The binder covers a largely helical surface of an XRE family transcriptional regulator from Oscillospiraceae. The middle of this surface is hydrophobic, and its rim is polar and rich in glutamate. All structures and binding outcomes described here are computational predictions, and none comes from an assay.

Target sequence: MTEMYKRIKELCEENHMTVSQMCKELSITRSCLSELSKGRTERLSAENSTKIANRFGVSVQYLISGREEDFDTKLKYALFNGTLGVTDEMFDEVKQYAEMVMLREEAKRRKAGEK

Starting minibinder, 67 residues: QPLTEAEFVRRMARDGSPRSIFMARSGYRIGSRLARRIGRANGRRATPQQEFNAQRALFRYMRSLAQ

The two are predicted to dock like this:
């Protein structure tokens, strides 16, 4: 079983579907996923990889390598397949807010636990 | 159909730890707000899948900050 298949299976589970259901929805032949599952192939075609990546809001690079892309790129793929409609300033605002939320929670846990 | 916060948290915070639950709740709330804001800016409402993708991206970003 390949790492690419494991990542695809995880994405399916997060979305409450089976790999078979994903294949049906995306018009991907089941044999492509079967060969990937068995380790007979290391990756899918560019077309099928793109279909899966777009369906789940991840990059093709993530599917193939498991490497996390930077936040801005992930969010663009997640919302509009890279279509711009959002400024760099909006992405920076969201990143800073998420960082502040995490720092506040860490300080709260430290204070409550004194550990 | 859009997920509820509770359903999202169950899917993302699989280890059940308080830290994972907090990040999942935060990711859901921030991601939902962001998806709605971007939808308004683009003149089209985000789909449930796009909203989920934003929520998950925020959760994963916050998780990366915790490492």
């Amino acid at each position: 079983m390949t790492e690419m298949y494991k990542r695809i299976k995880e994405l399916c589970e997060e979305n409450h579907m089976t790999v078979s259901q994903m294949c049906k929805e995306l018009s991907i032949t089941r044999s492509c996923l079967s060969e990937l599952s068995k380790g007979r192939t290391e990756r899918l075609s560019a077309e099928n990889s793109t279909k899966i990546a777009n369906r789940f809001g991840v990059s093709v690079q993530y599917l193939i390598s498991g490497r996390e892309e930077d936040f801005d790129t992930k969010l663009k793929y997640a919302l509009f397949n890279g279509t711009l409609g959002v400024t760099d300033e909006m992405f920076d605002e969201v990143k800073q807010y998420a960082e502040m939320v995490m720092l506040r929670e860490e300080a709260k846990r430290r204070k409550a636990g004194e550990k | 159909q859009p997920l509820t916060e509770a359903e999202f948290v169950r899917r993302m915070a699989r280890d059940g730890s308080p830290r994972s639950i907090f990040m999942a709740r935060s990711g859901y709330r921030i991601g939902s707000r962001l998806a709605r804001r971007i939808g308004r800016a683009n003149g089209r409402r985000a789909t449930p899948q796009q909203e989920f993708n934003a929520q998950r991206a925020l959760f994963r970003y916050m998780r990366s900050l915790a490492q």

The binder's second and third helices lay nonpolar side chains across the target's Phe71, Leu75, Leu79, Met90, Val94 and Met102. Its first and third helices meet a polar patch formed by the target's Glu14, Asn15, His16 and Arg55. Each round makes replacements in the running best, which is initially the starting design.

With leucine in place of Met62, in the third helix, predicted binding is essentially unchanged. Both side chains touch the target's Met102, and leucine trades the target's Val101 for Ala98, apparently an even hydrophobic exchange. The running best keeps methionine.

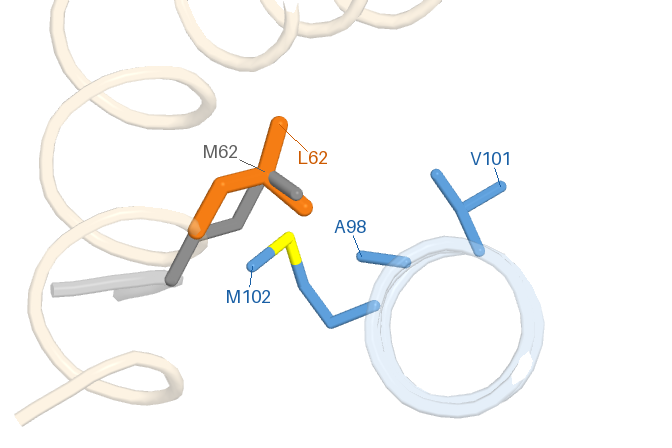
Leucine (orange) in place of Met62 (gray), with the target's Ala98, Val101 and Met102 in blue. The close-ups each come from a single predicted structure, whose polar contacts are dashed; the text goes by what most predictions agree on, which may be fewer bonds.

Tryptophan in place of Leu58, one turn earlier, is predicted to bind worse. Leucine sits among the target's Phe71, Leu75 and Val94, where an indole may be too bulky. The variant cannot be placed reliably on the target, and Leu58 stays.

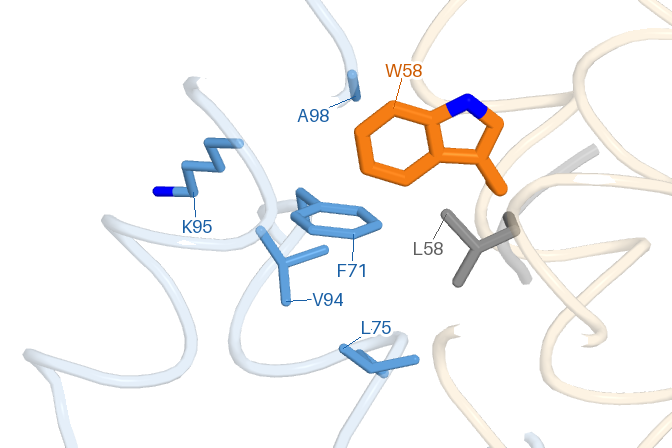
Tryptophan in place of Leu58, with the target's Phe71, Leu75 and Val94.

Leucine in place of Ile38 and glutamine in place of Tyr61 are together computed to be unfavorable. Ile38, in the second helix, meets the target's Leu79, Phe80, Val86 and Met90. Tyr61, in the third, lies against the target's Phe71, Lys95 and Ala98 and hydrogen-bonds to its Glu99. Disturbing either fit could matter, but the new arrangement is uncertain. Neither replacement is kept.

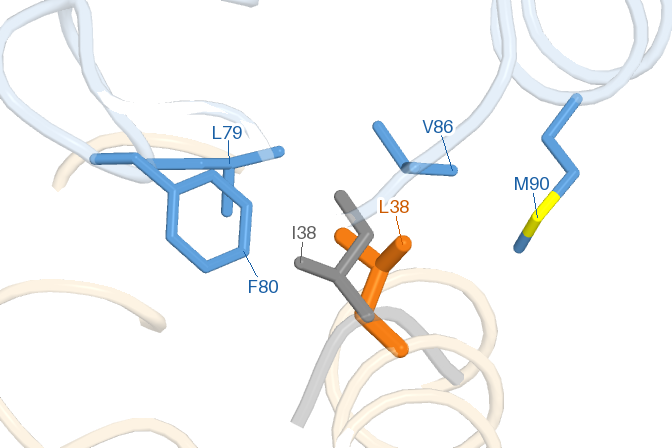
Leucine in place of Ile38, with the target's Leu79, Phe80, Val86 and Met90.

Histidine in place of Ile30 with phenylalanine in place of Ala41, both in the second helix, is predicted to be neutral. Histidine still touches the target's Tyr97, and phenylalanine reaches its Thr87 and Met90, whereas alanine only grazes its Gly85. Gains and losses across the interface may cancel, and the pair is not adopted.

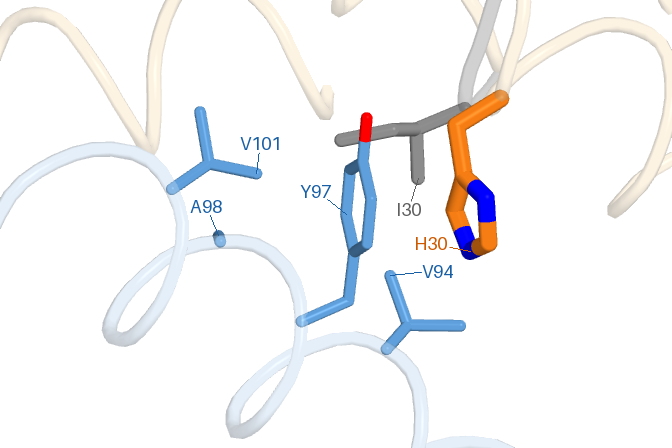
Histidine in place of Ile30, with the target's Val94, Tyr97 and Ala98.

With phenylalanine in place of Leu58, the modelled interaction gets weaker, so leucine remains. No dependable structure emerges, but the parallel with tryptophan suggests that the space between the target's Phe71, Leu75 and Val94 suits an aliphatic side chain better than a ring.

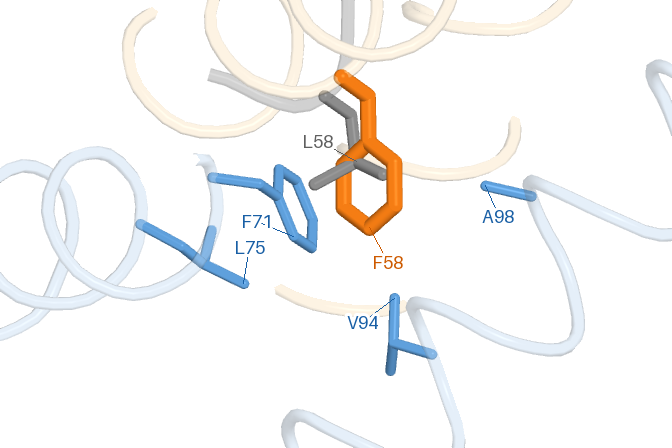
Phenylalanine in place of Leu58, with the target's Phe71, Leu75 and Val94.

Glutamine in place of Arg11 with proline in place of Tyr61 is predicted to bind far worse and is dropped. Arg11, in the first helix, hydrogen-bonds to the target's His16 and Glu14 backbone. Proline removes the tyrosine ring and probably distorts the third helix, although the variant's placement is unclear and the two effects cannot be separated.

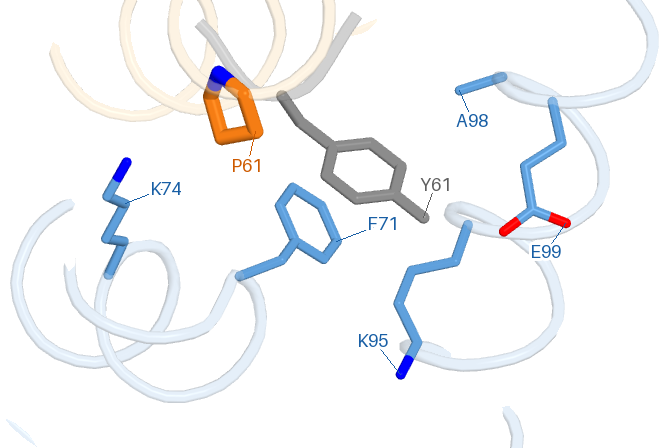
Proline in place of Tyr61, laid onto the earlier design's pose, with the target's Phe71, Lys95 and Glu99.

Asparagine in place of Arg14 and methionine in place of Ile30 leave predicted binding about the same. The binder's loop residue Arg14 only brushes the target's Glu13, and asparagine finds no steady partner. Methionine touches the target's Ala98 as well as Tyr97. Position 30 appears tolerant, and the running best stands.

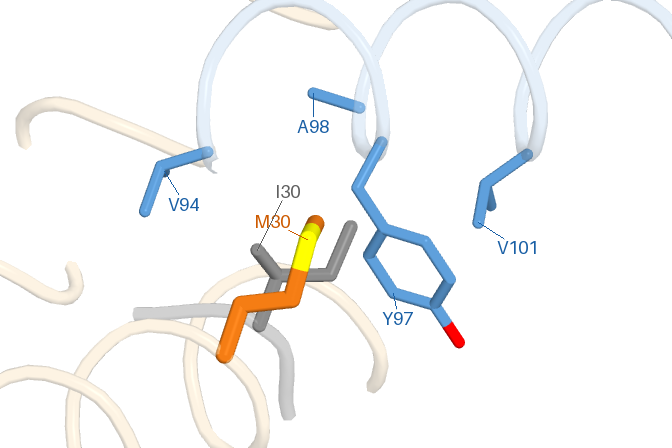
Methionine in place of Ile30, with the target's Tyr97, Ala98 and Val101.

Aspartate in place of Arg56 with leucine in place of Tyr61, both in the third helix, is predicted to be deleterious. Arg56 forms a salt bridge with the target's Glu14, which aspartate would be expected to repel, and leucine cannot hydrogen-bond to the target's Glu99. Without a trustworthy model, both explanations remain inferences. The pair is set aside.

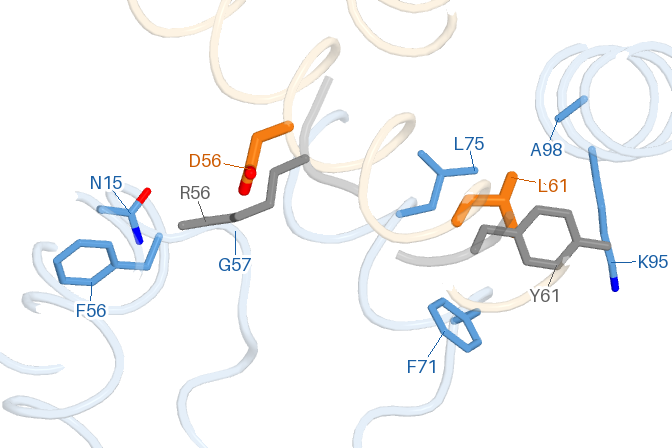
Leucine in place of Tyr61 and aspartate in place of Arg56, with the target's Asn15, Phe56, Phe71 and Ala98.

Leucine in place of both Ala54 and Met62 is predicted to bind better. In the third helix, Ala54 reaches only the target's Leu79, whereas Leu54 also meets its Leu75 and Ala78. Since Leu62 alone is neutral, fuller hydrophobic packing at position 54 is the likely cause. The binder's Arg60 also gains a salt bridge with the target's Glu68. Both leucines enter the running best.

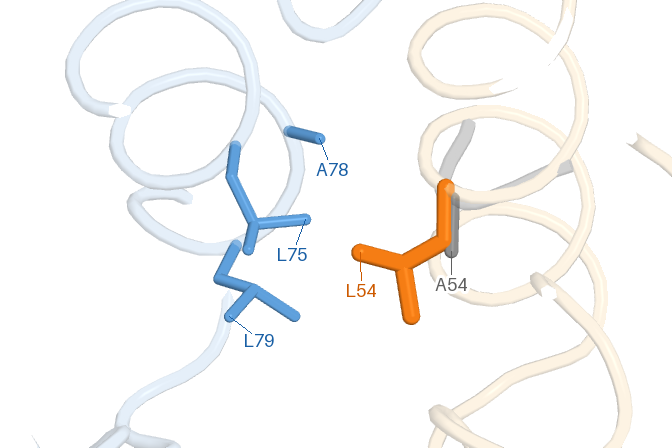
Leucine in place of Ala54, with the target's Leu75, Ala78 and Leu79.

With glutamate in place of both Gln49 and Phe52, early in the third helix, predicted binding is greatly reduced. Position 49 exchanges hydrogen bonds to the target's Asn15 and Arg55 for a salt bridge with that arginine. Position 52 loses its packing against the target's Glu14 and Asn15. Lost ring contact and added negative charge near a glutamate may outweigh the bridge, and neither replacement is kept.

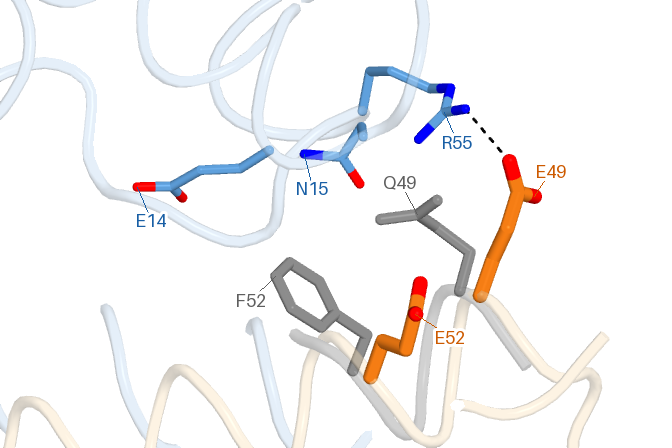
Glutamate in place of Gln49 and Phe52, with the target's Glu14, Asn15 and Arg55.

Methionine in place of Arg44, in the loop before the third helix, is computed to be unfavorable. Both side chains rest on the target's Leu84, so the contacts do not explain the difference. Arginine stays.

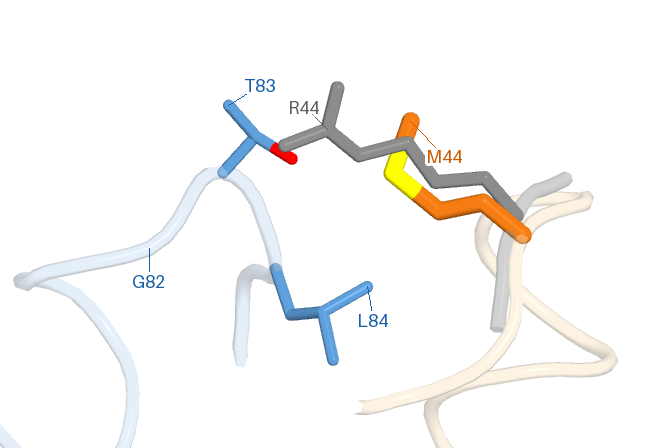
Methionine in place of Arg44, with the target's Gly82, Thr83 and Leu84.

Valine in place of Arg37 and isoleucine in place of Asn53 make the modelled interaction much weaker. Arg37, in the second helix, pairs with the target's Glu93 and touches its Met90, while Asn53, in the third, sits against the target's Ala78. Valine cannot form that salt bridge, and beta-branched residues may fit these sites poorly. The variant has no well-defined placement and is discarded.

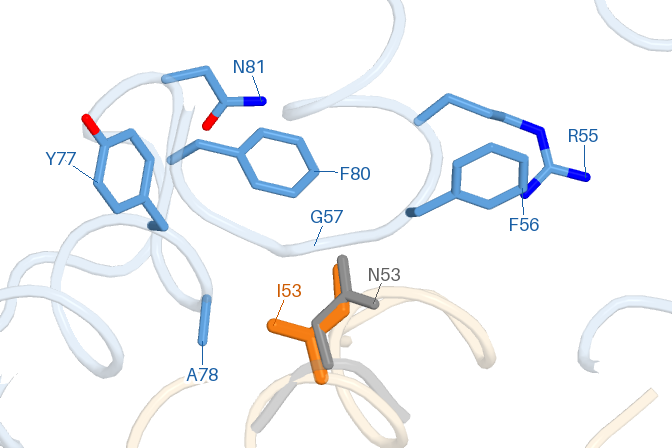
Isoleucine in place of Asn53, with the target's Gly57, Ala78 and Phe80.

Isoleucine in place of Leu34 with methionine in place of Leu62 is predicted to bind far worse. Methionine merely restores a residue that is about equivalent in the first round, so suspicion falls on position 34, in the second helix. Its fit against the target's Leu75 and Val94 may depend on leucine's shape, though no reliable structure confirms this. Both leucines remain.

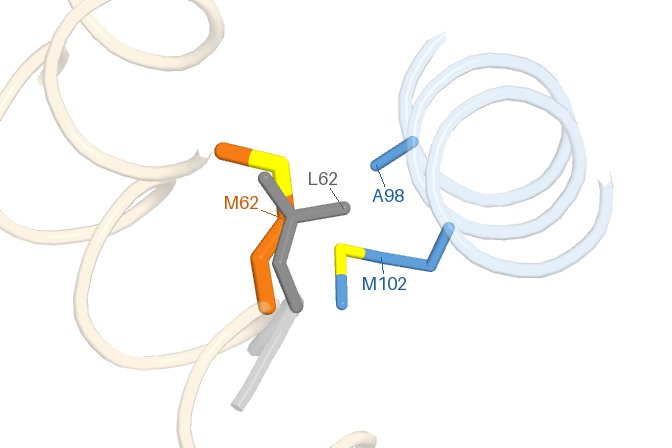
Methionine in place of Leu62, with the target's Ala98 and Met102.

Leucine in place of Ala46, in the loop before the third helix, is predicted to be beneficial and is carried forward. Its own contacts explain little, since a glancing touch moves from the target's Leu84 to its Leu79. The binder's Ile30, Leu34 and Ala41 gain contacts with the target's Ala98, Met90 and Gly85, respectively, while packing on the target's Leu84 is reduced, so the second helix may settle differently.

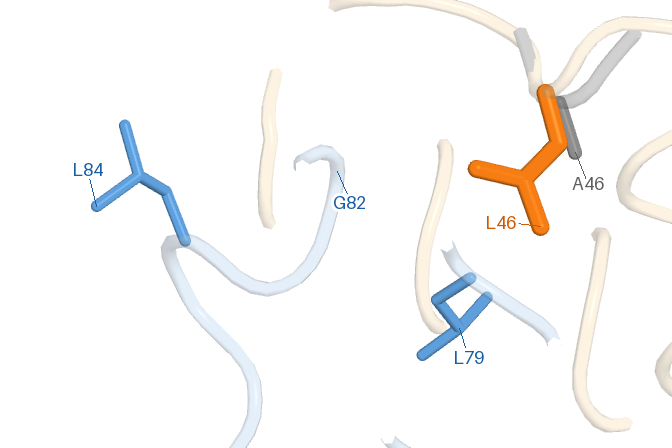
Leucine in place of Ala46, with the target's Leu79, Gly82 and Leu84.

Glutamine in place of both Asn53 and Arg56 is computed to be strongly unfavorable. Asn53 hydrogen-bonds to the backbone of the target's Ala78, whereas the longer glutamine lies against its Leu79 instead. At position 56, the salt bridge with the target's Glu14 becomes a hydrogen bond. Reach and charge may both matter, and the running best is retained.

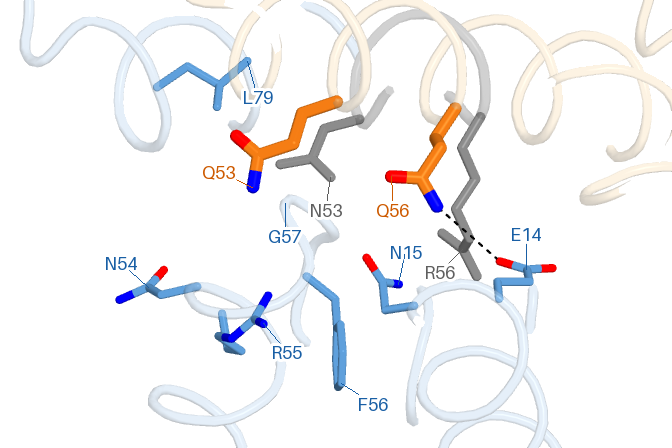
Glutamine in place of Asn53 and Arg56, with the target's Glu14, Asn15 and Leu79.

With tyrosine in place of Phe22 and glutamate in place of Arg60, predicted binding is sharply reduced. In the second helix, tyrosine keeps the target's Val101 and Glu105 but loses its Met102. In the third, Arg60 bonds to the target's Tyr62 and Glu68, whereas glutamate sits near its Glu14. Repulsion is a plausible cause, though it is not isolated. Neither replacement goes forward.

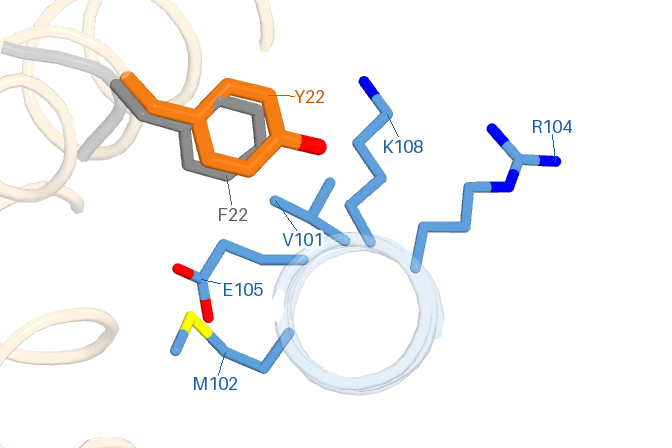
Tyrosine in place of Phe22, with the target's Val101, Met102 and Glu105.

Glutamine in place of Arg11 with serine in place of Asn53 is predicted to be highly deleterious. Glutamine holds the target's Glu14 backbone but loses its His16. Serine still touches the target's Ala78 but no longer bonds to its backbone, perhaps being too short. Either loss could contribute, and the pair is dropped.

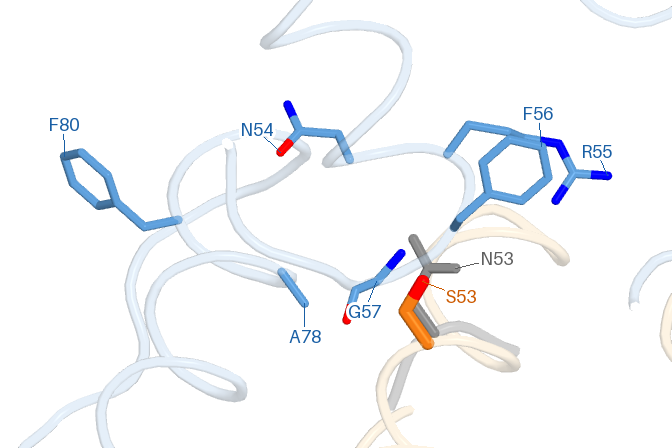
Serine in place of Asn53, with the target's Gly57, Ala78 and Phe80.

With alanine in place of Gly39 and glutamate in place of Ser64, the modelled interaction gets stronger. Serine has no steady partner, while Glu64, late in the third helix, forms a salt bridge with the target's Lys74 despite lying against its Glu68. Neither residue at position 39 makes steady contact, but alanine may stabilize the second helix. The credit cannot be divided, and both join the running best.

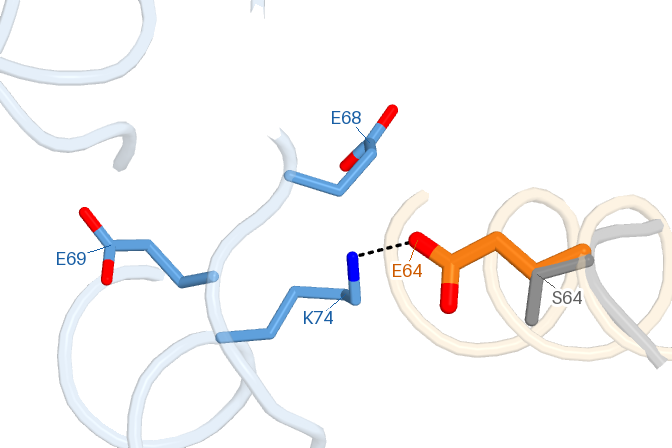
Glutamate in place of Ser64, with the target's Glu68, Glu69 and Lys74.

Tyrosine in place of Gln49 is predicted to bind much worse. The ring rests on the target's Arg55 but gives up glutamine's hydrogen bonds to that residue and the target's Asn15. The binder's Asn53 also loses its bond to the target's Ala78 backbone, suggesting that the extra bulk unsettles its neighbors. Glutamine stays.

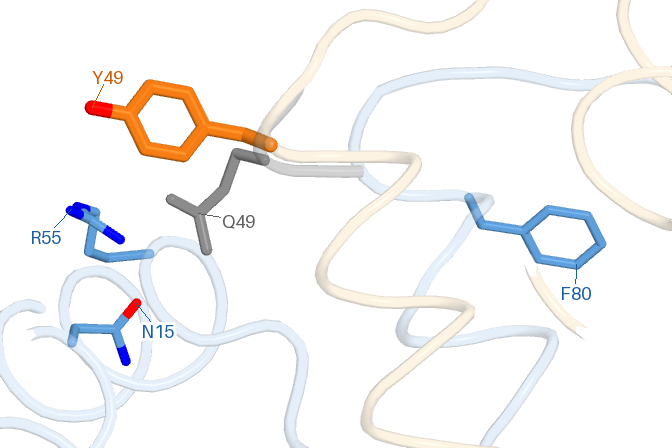
Tyrosine in place of Gln49, with the target's Asn15, Arg55 and Phe80.

The best design overall carries Ala39, Leu46, Leu54, Leu62 and Glu64. It is predicted to bind far better than the starting design, and its interface is modelled with confidence.

Final sequence: QPLTEAEFVRRMARDGSPRSIFMARSGYRIGSRLARRIARANGRRLTPQQEFNLQRALFRYLRELAQ

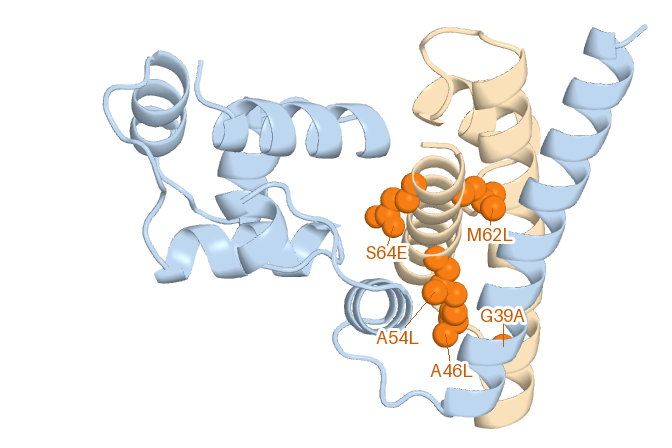
The final complex, with the target pale blue, the binder pale orange and side chains that differ from the start as orange spheres.

The predictions favor a binder that covers the target's hydrophobic center with well-fitted aliphatic side chains: Leu34, Ile38, Leu54 and Leu58. Position 54 appears to reward leucine over alanine, as does loop position 46, whereas aromatic rings at 58 are unfavorable. Position 30 seems permissive, and 62 accepts leucine or methionine. The binder's Phe22, Phe52 and Tyr61 supply aromatic packing around this center, although the case for keeping them, like that for Leu34 and Ile38, rests on paired replacements.

At the rim, the predictions favor polar side chains matched in length and charge. The binder's Gln49 reaches the target's Asn15 and Arg55, and its Asn53 meets the target's Ala78 backbone. Arginines at binder positions 11, 37, 56 and 60 face the target's His16, Glu93, Glu14 and Glu68, respectively. Paired replacements that remove any of these arginines or Asn53 reduce predicted binding, and Arg44 is preferred to methionine. The changes to avoid are a bulky ring at 49, proline within the third helix, and acidic residues near the target's Glu14. Negative charge appears acceptable at binder position 64, where the target's Lys74 offers a partner.